# Mutating a nanobody against a DNA-binding protein from Bacilli

The target is a DNA-binding protein from Bacilli, possibly a single domain of it. The binder is a nanobody, an antibody domain whose framework carries three variable loops, CDR1 to CDR3. Every structure and binding effect described here is a computational prediction, not a measurement.

Target sequence: MMLLPIRSRVLHFIATEKSAHITEVMAGLEADYGSERQFTRANFVEHLLSLKENGLIDEESHLMTEEGDLQIVYAINDEGINTINKYLPKKWRLNG

Starting nanobody: EVQLVESGGGLVQAGGSLRLSCVASGITISGAVMAWYRQPPGNERDWVATISPRFINYADSVKGRFTVSRDNAKNTLYLQMNSLEPEDTATYYCWDYYRRIWGQGTLVTVSS

Residues are numbered sequentially along each chain, not by an antibody scheme. The target's site consists mostly of strand residues, from Asp58 to Met64 and from Leu70 to Tyr74, together with helical Val45, Leu49 and Lys52. At the start, CDR1 reaches Lys52 and Ile72, CDR2 lies along Asp58 to His62, and the framework meets His62 and Met64. CDR3 spans the Leu70 strand, Glu59 and the helix.

## 1. Phenylalanine 55 to threonine

Changing the binder's phenylalanine 55 to threonine gives a mutant that scores far below the starting design. Phe55, in CDR2, lies across the target's Glu59, Glu60, Ser61 and His62. Small, polar threonine probably cannot cover that stretch, and no reliable binding pose emerges.

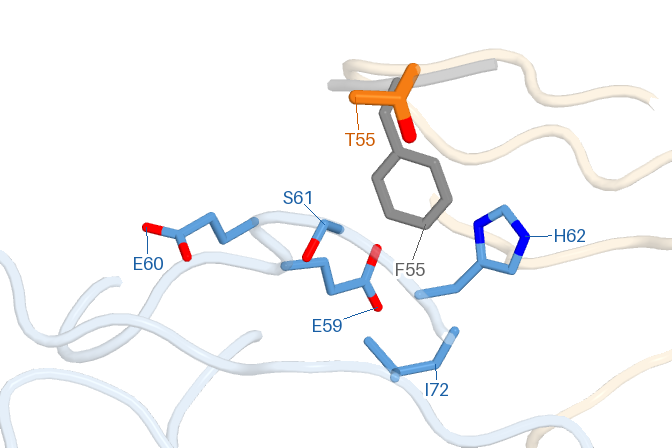
Phenylalanine 55 (old side chain, gray) to threonine (new, orange), with target Glu59 to His62 and Ile72 in blue. Dashes in these pictures mark polar contacts in a single prediction; the text goes by what most predictions agree on, which may be fewer bonds.

## 2. Phenylalanine 55 to leucine, tyrosine 97 to phenylalanine

With phenylalanine 55 changed to leucine and tyrosine 97 to phenylalanine, the design underperforms badly in silico. Leucine removes the flat ring from CDR2, while Tyr97, which rests on the target's Leu70 and Ile72 from CDR3, loses its hydroxyl. The binder cannot be placed with confidence, and either mutation could be responsible.

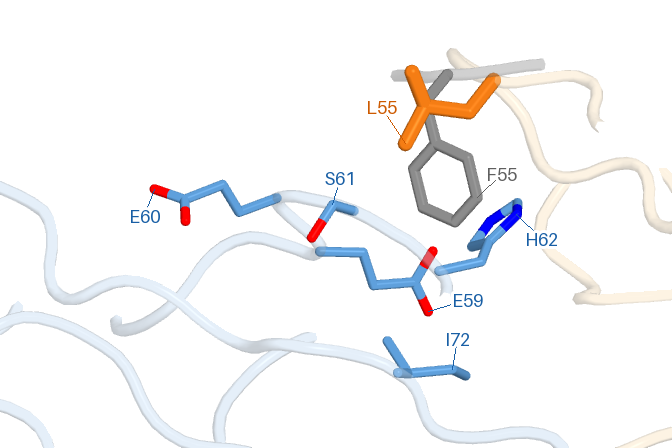
Phenylalanine 55 to leucine, beside target Glu59 to His62 and Ile72.

## 3. Arginine 54 to tyrosine, phenylalanine 55 to valine

Mutating arginine 54 to tyrosine and phenylalanine 55 to valine scores far below the start. In CDR2, position 54 moves its contact from the target's Asp58 to Glu59, and Val55 reaches only His62. The binder's Trp47, Thr50 and Asn57 each lose an interaction with that histidine, which new packing between binder Tyr98 and target Lys52 apparently cannot offset.

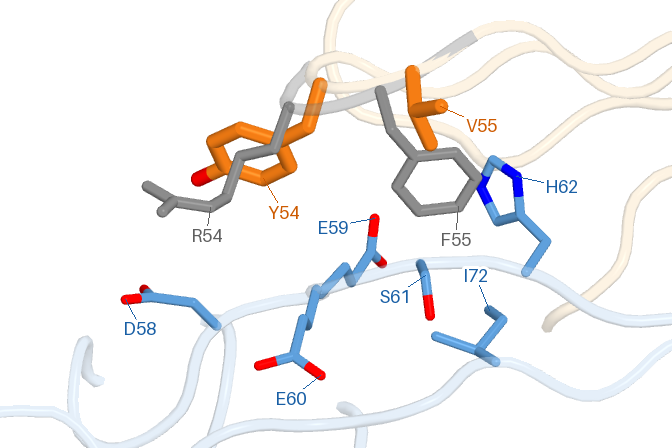
Arginine 54 to tyrosine and phenylalanine 55 to valine, with target Asp58 to His62 and Ile72.

## 4. Tyrosine 98 to phenylalanine

The tyrosine 98 to phenylalanine mutant underperforms in silico by a wide margin. This CDR3 tyrosine sits against the target's Val45, Leu49 and Glu59 and hydrogen-bonds to Glu59 and Tyr74. Without its hydroxyl the binder docks differently, putting Phe98 against target His21, Thr23, Thr65 and Gln71. Since only an oxygen is removed, those hydrogen bonds probably help fix the pose.

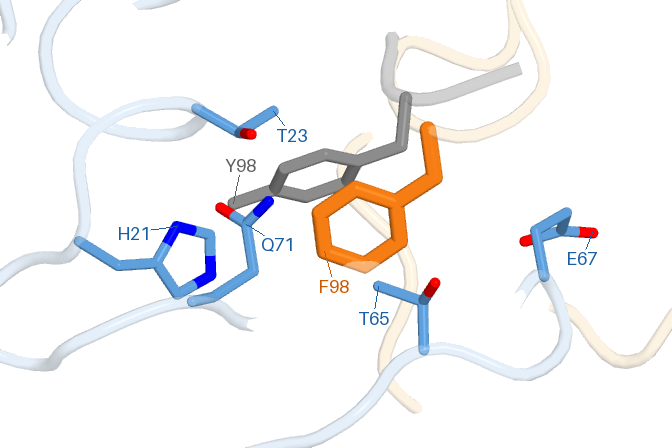
Tyrosine 98 to phenylalanine, with the old binder overlaid on the new pose near target His21, Thr23, Thr65 and Gln71.

## 5. Tyrosine 97 to alanine

Cut back from tyrosine 97 to alanine, the binder scores far below the starting design. A methyl group is unlikely to replace a ring's hydrophobic contact with the target's Leu70 and Ile72, and the prediction finds no convincing complex.

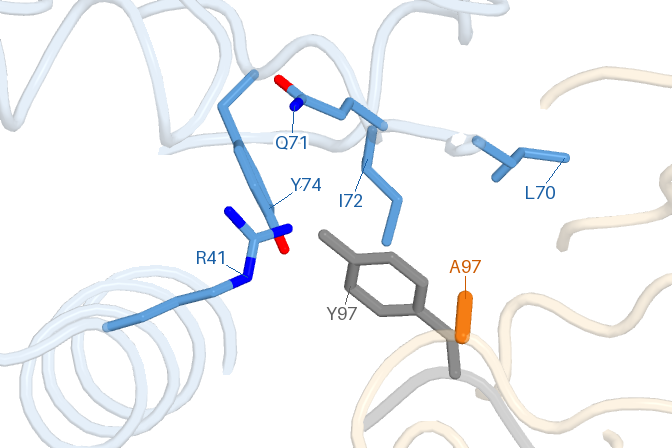
Tyrosine 97 to alanine, with target Leu70, Gln71, Ile72 and Tyr74.

## 6. Proline 53 to leucine, phenylalanine 55 to tyrosine

Pairing proline 53 to leucine with phenylalanine 55 to tyrosine greatly underperforms in silico. Pro53 only grazes the target's Glu59, and Leu53 makes no lasting contact. Tyr55 keeps Glu59 to Ser61 but loses His62, while binder Tyr98 trades target Val45 for Lys52. The added hydroxyl may fit poorly, or CDR2 may need proline's rigidity; this mutant cannot separate the two.

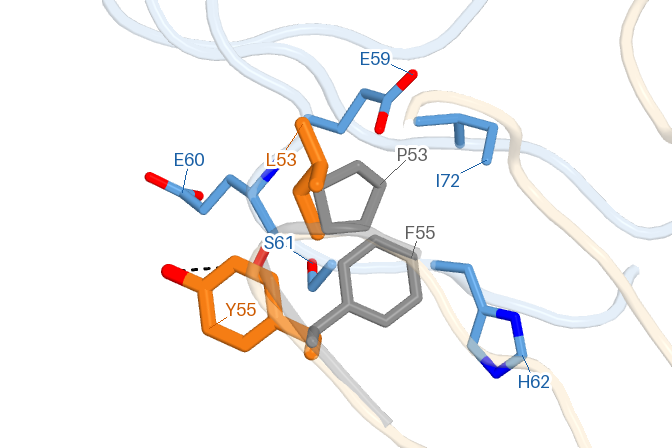
Proline 53 to leucine and phenylalanine 55 to tyrosine, with target Glu59 to His62 and Ile72.

## 7. Arginine 54 to asparagine

Arginine 54 to asparagine scores about level with the start. Packing against the target's Asp58 gives way to a hydrogen bond with the backbone of Glu59, apparently an even exchange. The mutation is not carried forward.

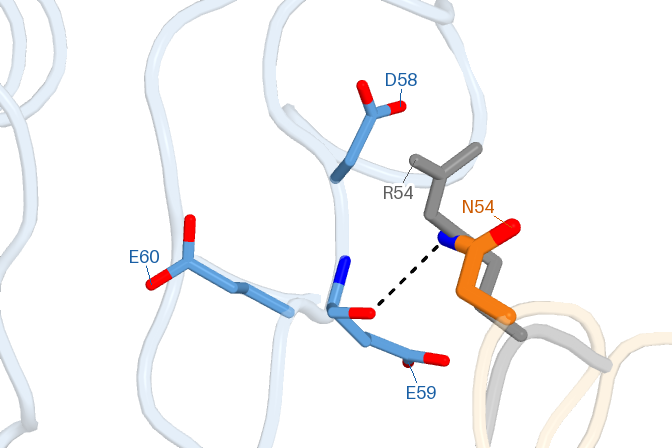
Arginine 54 to asparagine, with target Asp58, Glu59 and Glu60.

## 8. Tyrosine 98 to methionine

Changing tyrosine 98 to methionine leaves the design scoring far below the start. Methionine is flexible and hydrophobic, with no hydroxyl to offer the target's Glu59 and Tyr74. The binder adopts another pose, with Met98 on target Thr23, which again suggests that the tyrosine anchors CDR3.

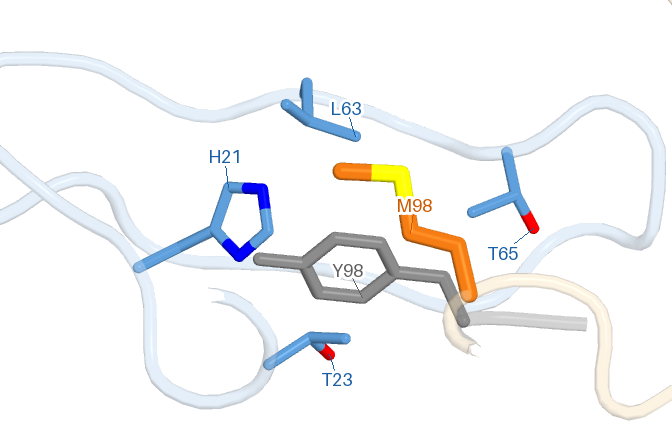
Tyrosine 98 to methionine, with the old binder overlaid on the new pose near target His21, Thr23, Leu63 and Thr65.

## 9. Glycine 31 to asparagine, arginine 100 to serine

Together, glycine 31 to asparagine and arginine 100 to serine outperform the start in silico. In CDR1, Asn31 keeps the backbone hydrogen bond to the target's Lys52. In CDR3, Arg100 forms a salt bridge with target Asp69 but also sits near the positively charged Arg41, whereas Ser100 has no stable contact. Binder Thr50 loses its hydrogen bond to target His62. Relief of charge repulsion is a plausible source of the gain, though neither mutation is tested alone. Both are kept in what is now the best design so far.

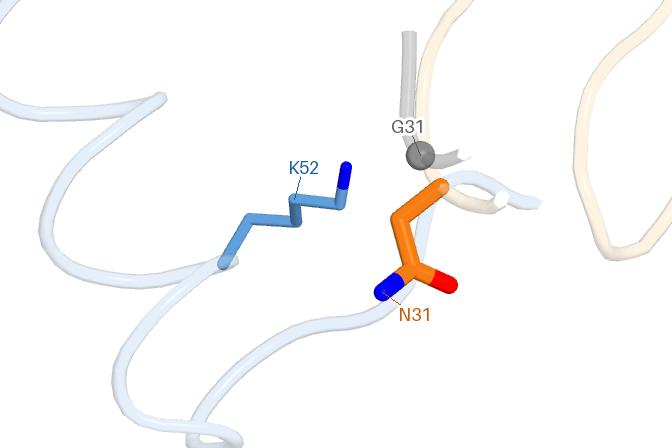
Glycine 31 to asparagine, beside target Lys52.

## 10. Asparagine 31 to isoleucine, arginine 54 to tyrosine

Asparagine 31 to isoleucine plus arginine 54 to tyrosine scores far below the best design so far. Ile31 merely brushes the target's Lys52, without the backbone hydrogen bond. Arg54, which now forms a salt bridge with target Asp58, is replaced by a neutral ring against Glu59. Binder Trp95 also leaves target Leu70, so several losses may contribute.

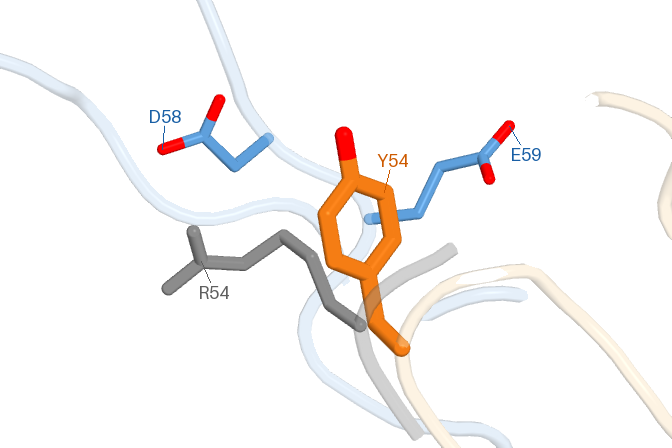
Arginine 54 to tyrosine, with target Asp58 and Glu59.

## 11. Arginine 54 to lysine, asparagine 57 to lysine

A mutant taking arginine 54 to lysine and asparagine 57 to lysine roughly matches the best design so far in silico. Both CDR2 positions keep similar roles: Lys54 preserves the salt bridge to target Asp58, and Lys57 stays against His62, hydrogen-bonding to its backbone. Binder Tyr97 adds packing on target Gln71 and a hydrogen bond to the Ile72 backbone, without a net benefit. Neither mutation is kept.

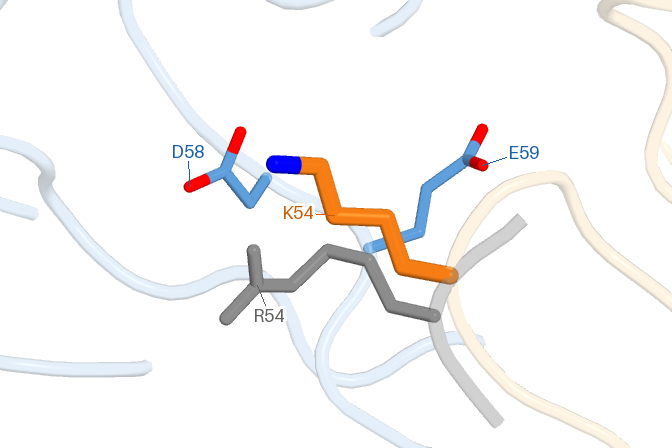
Arginine 54 to lysine, with target Asp58 and Glu59.

## 12. Tryptophan 95 to phenylalanine

Going from tryptophan 95 to phenylalanine, the design underperforms sharply in silico. Trp95, in CDR3, leans on the target's Leu70. The smaller ring holds no consistent contact and the binder shifts, suggesting that tryptophan's bulk helps seat the loop.

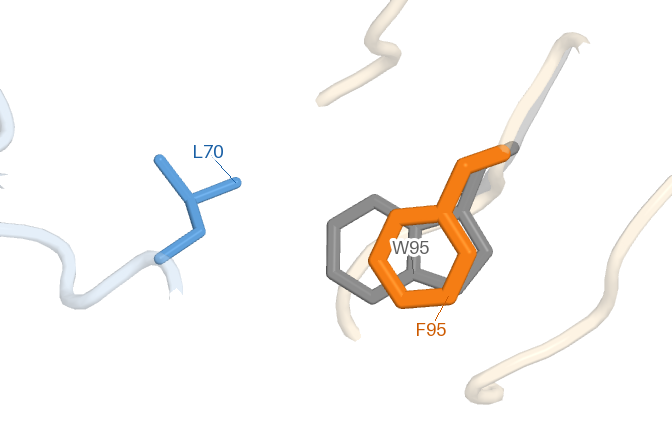
Tryptophan 95 to phenylalanine, beside target Leu70.

## 13. Tyrosine 97 to arginine, tyrosine 98 to phenylalanine

Combining tyrosine 97 to arginine with tyrosine 98 to phenylalanine scores far below the best design so far. The contacts with target Leu70, Ile72, Leu49, Glu59 and Tyr74 give way to a different pose. Arg97 meets target Thr23, Met26 and Ala27 and forms a salt bridge with Glu30, while Phe98 lies on Glu67 and Asp69. Reasonable-looking contacts elsewhere evidently need not make up for the original ones.

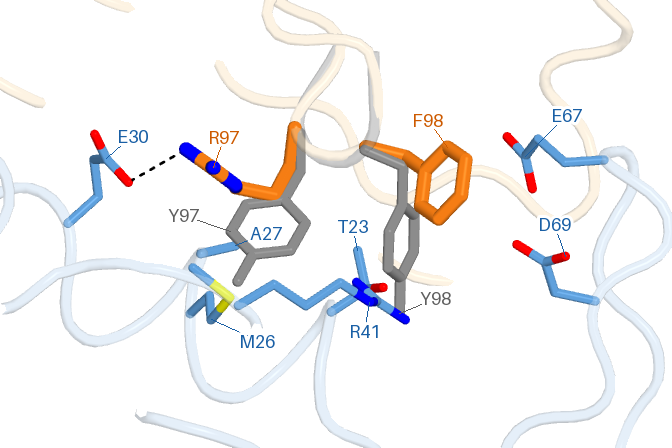
Tyrosine 97 to arginine and tyrosine 98 to phenylalanine, with the old binder overlaid on the new pose near target Thr23, Met26, Glu30, Glu67 and Asp69.

## 14. Serine 52 to threonine

The serine 52 to threonine mutant scores above the best design so far. In CDR2, Ser52 hardly reaches the target's Glu59, but threonine, larger by a methyl group, packs against it. Binder Thr50 regains its hydrogen bond to target His62 and Tyr97 gains one to the Ile72 backbone, although Tyr98 stops packing on Glu59. The methyl may fill a small gap and settle the neighboring loops. This mutation is carried forward.

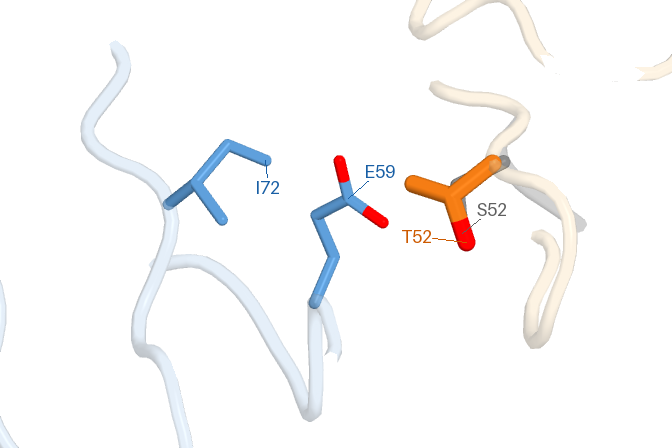
Serine 52 to threonine, with target Glu59 and Ile72.

## 15. Asparagine 31 to aspartate, phenylalanine 55 to leucine

With asparagine 31 changed to aspartate and phenylalanine 55 to leucine, the mutant heavily underperforms the best design so far in silico. No trustworthy pose forms. A negative charge might seem to suit the target's Lys52, but its effect cannot be separated from losing the ring over Glu59 to His62.

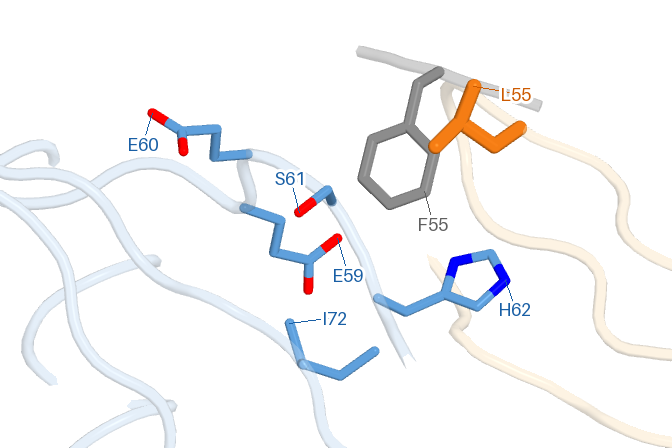
Phenylalanine 55 to leucine, with target Glu59 to His62 and Ile72.

## 16. Phenylalanine 55 to valine

On its own, phenylalanine 55 to valine scores far below the best design so far. Broad contact with the target strand shrinks to a light touch on Glu60 and Ser61. The hydrogen bonds from binder Thr50 to target His62 and from Tyr97 to the Ile72 backbone also disappear. Hydrophobicity alone seems insufficient here without the ring's reach.

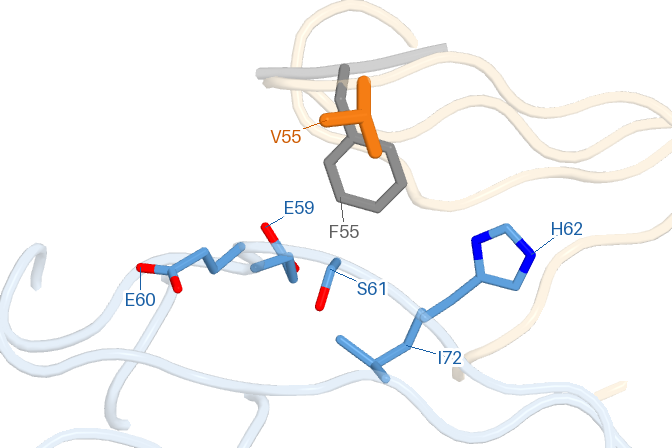
Phenylalanine 55 to valine, with target Glu59 to His62 and Ile72.

## 17. Arginine 54 to histidine, tyrosine 98 to leucine

Arginine 54 to histidine with tyrosine 98 to leucine underperforms severely in silico. The binder's placement becomes uncertain. Mostly neutral histidine is unlikely to keep the salt bridge to target Asp58, and leucine's side chain cannot hydrogen-bond to Glu59 or Tyr74. The earlier single mutants make position 98 the likelier cause.

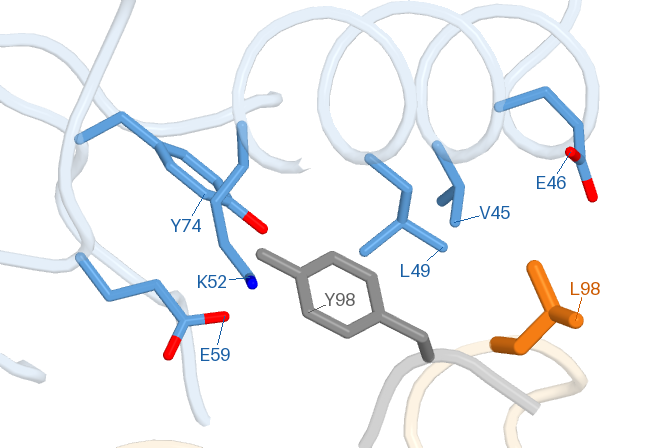
Tyrosine 98 to leucine, with target Val45, Leu49, Lys52, Glu59 and Tyr74.

## The best design and what the target favors

The best design overall is mutant 14, which carries glycine 31 to asparagine, serine 52 to threonine and arginine 100 to serine. It scores far above the start, and its interface is predicted with confidence.

Final nanobody: EVQLVESGGGLVQAGGSLRLSCVASGITISNAVMAWYRQPPGNERDWVATITPRFINYADSVKGRFTVSRDNAKNTLYLQMNSLEPEDTATYYCWDYYRSIWGQGTLVTVSS

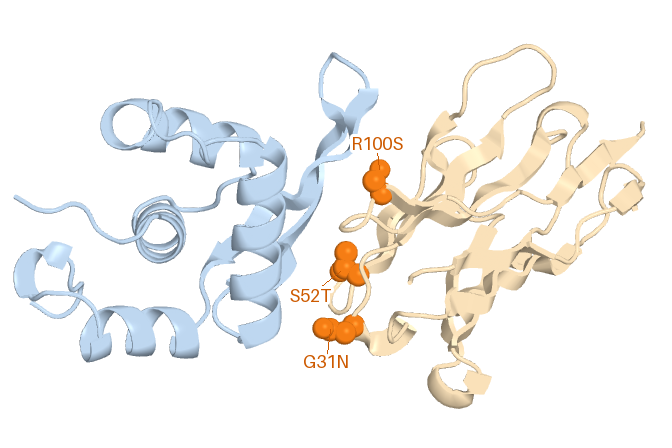
The final complex, with the target pale blue, the binder pale orange and side chains that differ from the start as orange spheres.

The predictions favor a binder built around aromatic side chains: phenylalanine at 55 across the target's Glu59 to His62, tyrosine at 97 along Leu70 to Ile72, and tyrosine at 98 against Leu49, with hydrogen bonds to Glu59 and Tyr74. They also prefer tryptophan to phenylalanine at 95, although it is not among the final design's steady contacts.

Around these residues, the favored binder has threonine at 52 against target Glu59, and keeps Trp47, Thr50 and Asn57 around target His62. Asn31 and Ser100 are favored as a pair, preserving the backbone bond to target Lys52 and removing a positive charge near Arg41. Binder position 54 accepts arginine, asparagine or, alongside Lys57, lysine; tyrosine and histidine there appear only in double mutants that score far lower. For predicted binding, the clearest things to avoid are shrinking the aromatic side chains at 55, 95 and 97 and removing the hydroxyl at 98.